# Editing a minibinder against phosphoribosylaminoimidazole-succinocarboxamide synthase

The starting design is a 66-residue minibinder modelled against phosphoribosylaminoimidazole-succinocarboxamide synthase from Chloroflexus aurantiacus.

Target sequence: MELGYVLTEGKTKIVYAHPTDPDLAILYHKDGITAGDGARRSVIEGKGELAGQTTANVFRLLNRAGIATHFVDAPEPRLTVVRRCRMIPLEVVMRRLPAGSYLRRHPEAAGQRFDPPLVEFFLKDDARHDPQIAPQEIIAQGIATPAEVEQMTDTGRKVFVTLEAAWQQLDVTLVDLKIEFGRTAQGDLLVADVIDNDSWRIWPSGDPAQMLDKQVYRNAQVVDEALLADVRARYALVAELTGRWGAGS

Starting design: SEEEEKELEALAERAEKMTIPELMRLIMALRARYEASGNKDKFLKKQIKTVARVLALKEAKIDDDF

The binder meets the target with its second and third helices and its tail. On helix 2, Pro21, Met24 and Arg25 gather around the target's Pro208, while Ile27 and Arg31 face the target loop containing Ala110. Helix 3 lies along the target's Leu103, Arg104 and Pro107, and the tail ends with Phe66 resting beside the target's Trp200. All structures and effects on binding are computed, and none has been tested experimentally.

## M24Y

Problem. Met24, on binder helix 2, rests against the target's Trp203 and Pro208. How does tyrosine compare?

Solution. The variant is predicted to bind more tightly than the starting design and becomes the baseline. Tyr24 keeps both contacts and also reaches the target's Ala99 and Leu103. Its broad ring probably covers this largely nonpolar patch more fully than methionine does.

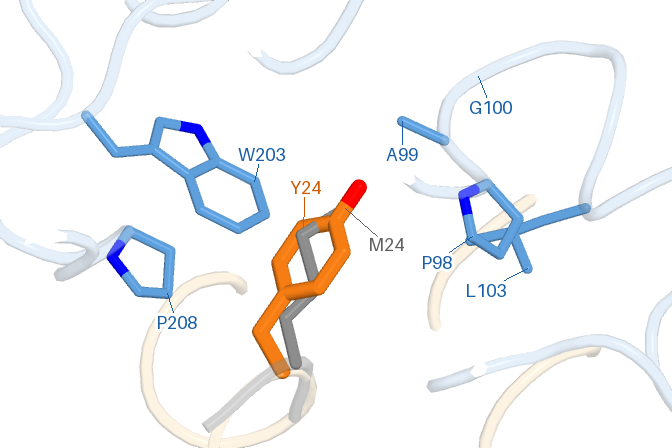
M24Y near the target's Ala99, Leu103, Trp203 and Pro208, with the old side chain gray, the new one orange and target residues blue. The close-ups each come from a single predicted structure, whose polar contacts are dashed; the text goes by what most predictions agree on, which may be fewer bonds.

## I27A

Problem. Ile27, a turn along the same helix, leans on the target's Ala110. What happens when it is shortened to alanine?

Solution. Predicted affinity increases, and I27A joins the baseline. Ala27 only grazes the target's Ala110 and Gly111. A small side chain may let the helix settle more comfortably against this loop.

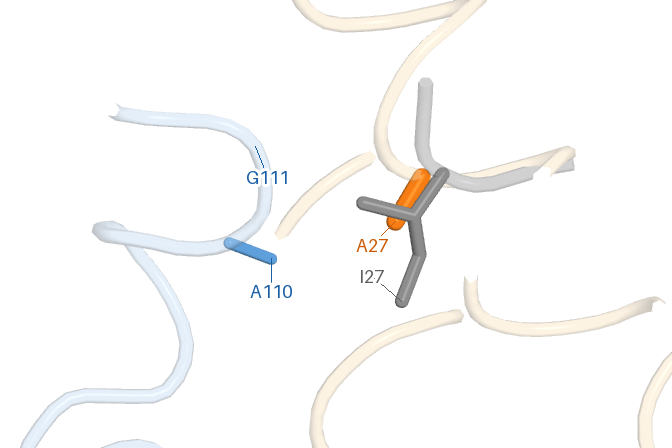
I27A beside the target's Ala110 and Gly111.

## A56G

Problem. Ala56, on binder helix 3, touches the target's Arg104. What does removing its methyl group do?

Solution. The variant scores about level with the baseline, so alanine stays. Gly56 has little contact with Arg104, while the binder's Glu59 gains a salt bridge to that arginine. These changes may offset each other.

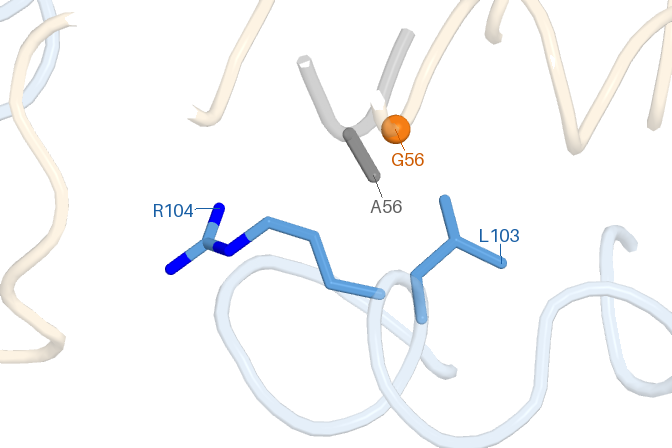
A56G beside the target's Leu103 and Arg104.

## R31W

Problem. Arg31, on binder helix 2, hydrogen-bonds to the target backbone at Glu108 and Ala110 and lies against Gly111 and Gln112. How does tryptophan fare here?

Solution. The edit is predicted to impair binding and is dropped. Trp31 contacts the target's Ala109, Gly111 and Gln112 but loses the hydrogen bonds. Arginine's flexible reach and multiple donors probably suit these backbone carbonyls better than a rigid ring does.

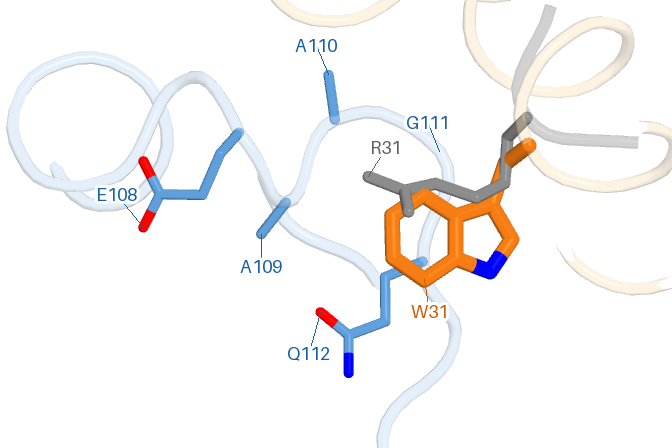
R31W along the target's Glu108 to Gln112.

## P21F + F66M

Problem. The binder's Pro21 touches the target's Pro208 and Ala209. Its terminal Phe66 sits among the target's Val93, Asp176, Lys178, Ser199 and Trp200. What follows from placing phenylalanine at 21 and methionine at 66?

Solution. The variant scores far below the baseline, and neither edit is kept. The binder can no longer be placed reliably on the target. A ring at 21 might crowd the target loop, or methionine might fill the site at 66 poorly, but the two effects cannot be separated.

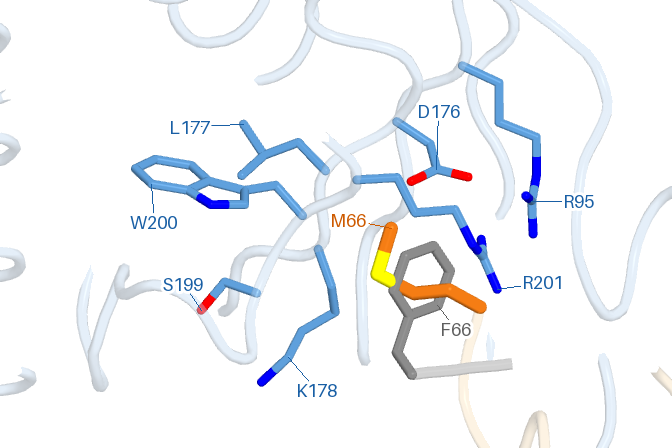
F66M near the target's Asp176, Lys178, Ser199 and Trp200, with the old binder laid onto the new pose.

## A52G

Problem. Ala52, on binder helix 3, sits against the target's Pro107. What is the effect of glycine?

Solution. Predicted affinity is much higher, and A52G is carried forward. Gly52 just brushes the target's Pro107 and Ala110, and the binder's Arg31 gains a hydrogen bond to the target backbone at Ala109. Glycine usually destabilizes a helix, but here the room it frees may outweigh that cost.

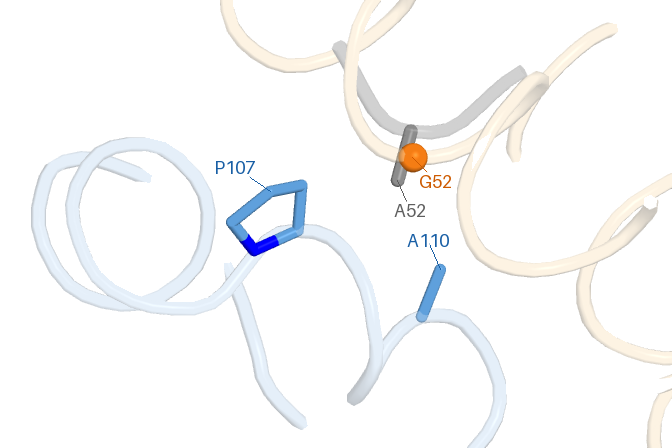
A52G facing the target's Pro107 and Ala110.

## G52I

Problem. The binder's Gly52 now makes only glancing contact with the target's Pro107 and Ala110. What does isoleucine do in its place?

Solution. This variant is predicted to bind far more weakly, so glycine stays. Ile52 contacts the target's Leu103, Pro107 and Ala110. However, the binder's Ala27 loses its contact with Ala110, its Leu55 leaves Leu103, and its Arg31 gives up the bond to the target's Ala109. The branched side chain probably acts as a wedge, making contacts at its neighbors' expense.

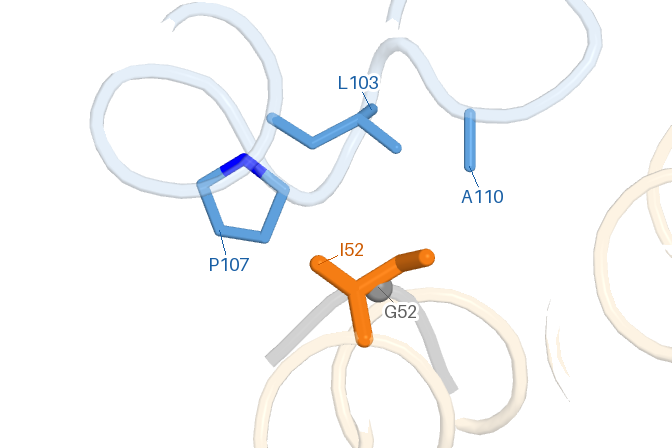
G52I among the target's Leu103, Pro107 and Ala110.

## D63Q

Problem. In the baseline, Asp63 of the binder's tail forms a salt bridge with the target's Arg104. How does neutral glutamine compare?

Solution. Predicted affinity is essentially unchanged, and the baseline stands. Gln63 hydrogen-bonds to the target's Arg104 and Ser101 backbone, while the binder's Asp65 gains a salt bridge with the target's Arg201. The tail seems to trade one set of polar contacts for another of similar value.

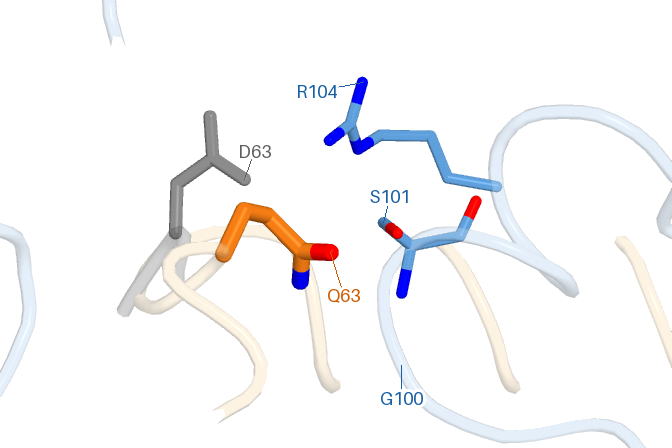
D63Q near the target's Gly100, Ser101 and Arg104.

## R53M

Problem. Arg53, on binder helix 3, lies against the target's Pro107. What happens with uncharged methionine?

Solution. The variant scores about the same as the baseline and is not adopted. Met53 touches the same proline, which suggests that this contact uses arginine's hydrocarbon stem and does not need its charge.

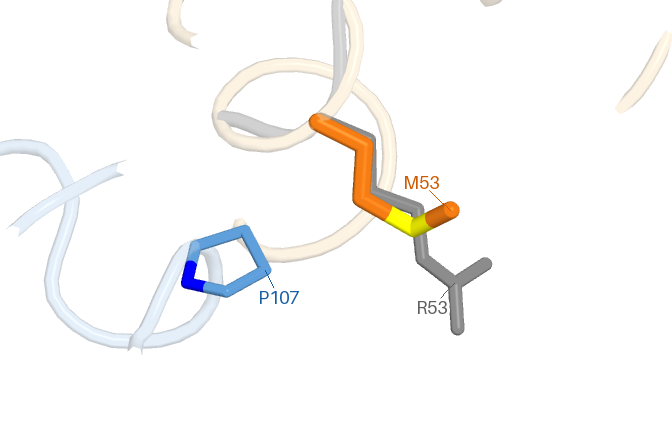
R53M beside the target's Pro107.

## A27F

Problem. Ala27, on binder helix 2, touches the target's Ala110 in the baseline. What does a phenylalanine ring do there?

Solution. The variant scores far below the baseline, so alanine remains. No dependable bound arrangement emerges from which to read new contacts. Since alanine also outscores isoleucine here, lack of room is the likely cause.

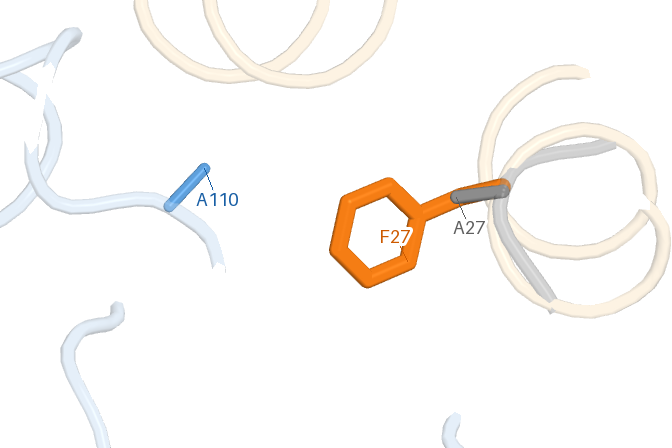
A27F near the target's Ala110, with the old binder superimposed on the new pose.

## D63E

Problem. The binder's Asp63 still pairs with the target's Arg104. What if glutamate carries the same charge one carbon farther out?

Solution. Predicted affinity hardly moves, and aspartate is retained. Glu63 only skims the target's Gly36 and Arg104, while the binder's Asp65 again pairs with the target's Arg201. As with glutamine, the salt bridge at 63 appears replaceable.

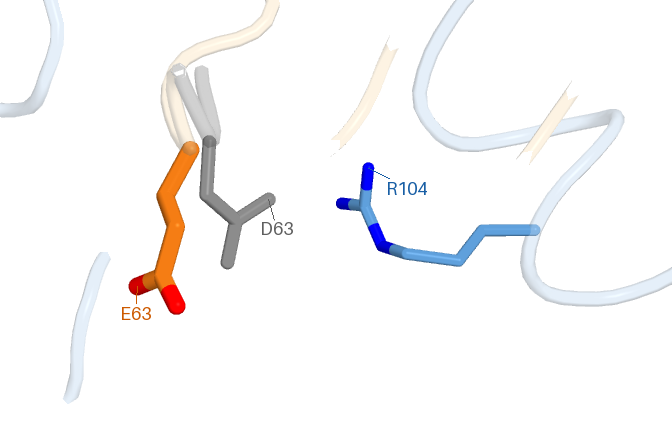
D63E beside the target's Arg104.

## M28R

Problem. Met28, on binder helix 2, rests on the target's Pro208. How does arginine fare?

Solution. The variant is predicted to bind about as tightly as the baseline, which keeps methionine. Arg28 contacts the target's Gly111 instead. Nearby, the binder's Arg31 loses contacts with the target's Ala109 and Gln112, while its Lys61 gains a backbone hydrogen bond to the target's Gly36. Gains and losses plausibly cancel.

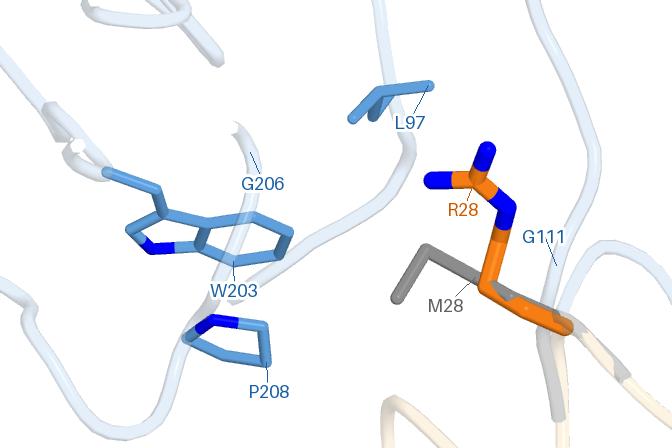
M28R amid the target's Leu97, Gly111, Trp203, Gly206 and Pro208.

## E59F

Problem. Glu59, on binder helix 3, hydrogen-bonds to the target backbone at Gly100. What comes of substituting phenylalanine?

Solution. Predicted affinity decreases, and the edit is discarded. Phe59 contacts the target's Ala99, Gly100, Leu103 and Gln215, but the hydrogen bond disappears and the binder's Tyr24 loses touch with Ala99 and Leu103. The new ring may compete for a patch that the tyrosine already covers.

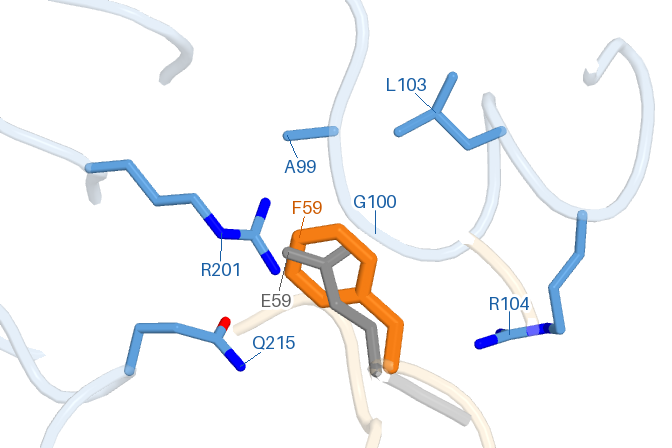
E59F near the target's Ala99, Gly100, Leu103 and Gln215.

## A56G + I62A

Problem. The binder's Ala56 now touches the target's Leu103 and Arg104, and Ile62 in its tail touches the target's Arg40. What happens when both are trimmed?

Solution. The pair is predicted to improve binding, and both edits enter the baseline. Gly56 lightly brushes the target's Gly100, Leu103 and Arg104, and Ala62 scarcely reaches its Asp37. Elsewhere, the binder's Lys49 and Glu59 settle against the target's Pro107 and Gly100, respectively. The tail loses its salt bridge from Asp63 and gains one from Asp65 to the target's Arg201. Less bulk may allow a closer fit. A56G alone is neutral on an earlier baseline and I62A is never tried alone, so neither can take sole credit.

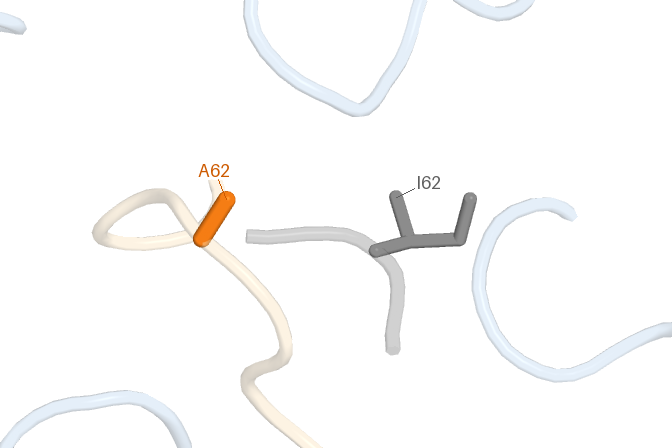
I62A, with the old binder laid onto the new pose and no target residue close enough to be drawn.

## What the target wants from a binder

The best design carries M24Y + I27A + A52G + A56G + I62A. It scores far above the starting design, and its interface is modelled with confidence.

Final design: SEEEEKELEALAERAEKMTIPELYRLAMALRARYEASGNKDKFLKKQIKTVGRVLGLKEAKADDDF

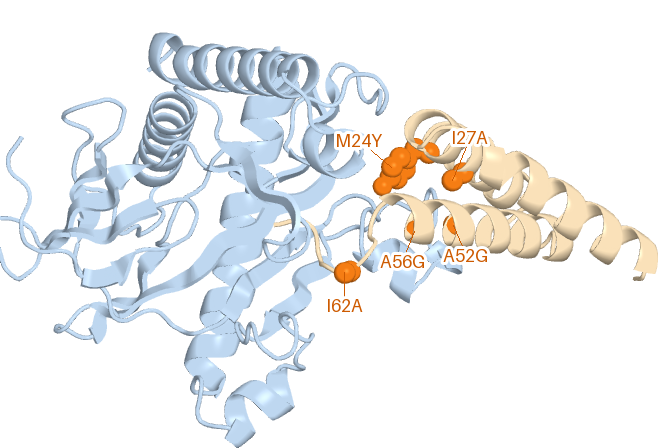
The final complex, with the target pale blue, the binder pale orange and side chains that differ from the start as orange spheres.

The predictions favor small binder residues facing the target's Pro107 and Ala110: alanine at 27 and glycine at 52. They favor tyrosine at 24, where a ring can span the target's Ala99, Leu103, Trp203 and Pro208. Where the target offers backbone hydrogen bonds, the binder's Arg31 and Glu59 are preferred to the aromatic replacements tried.

Small residues at binder positions 56 and 62 are favored as a pair. The binder's Pro21 and Phe66 are best retained, although the evidence comes only from changing them together. Positions 28, 53 and 63 tolerate the substitutions tried, including changes of charge.

The main things to avoid are bulk at 27 or 52 and rings that displace hydrogen bonds at 31 or 59. A side chain that touches more of this target can still lower predicted affinity, so each edit is best judged together with what happens to its neighbors.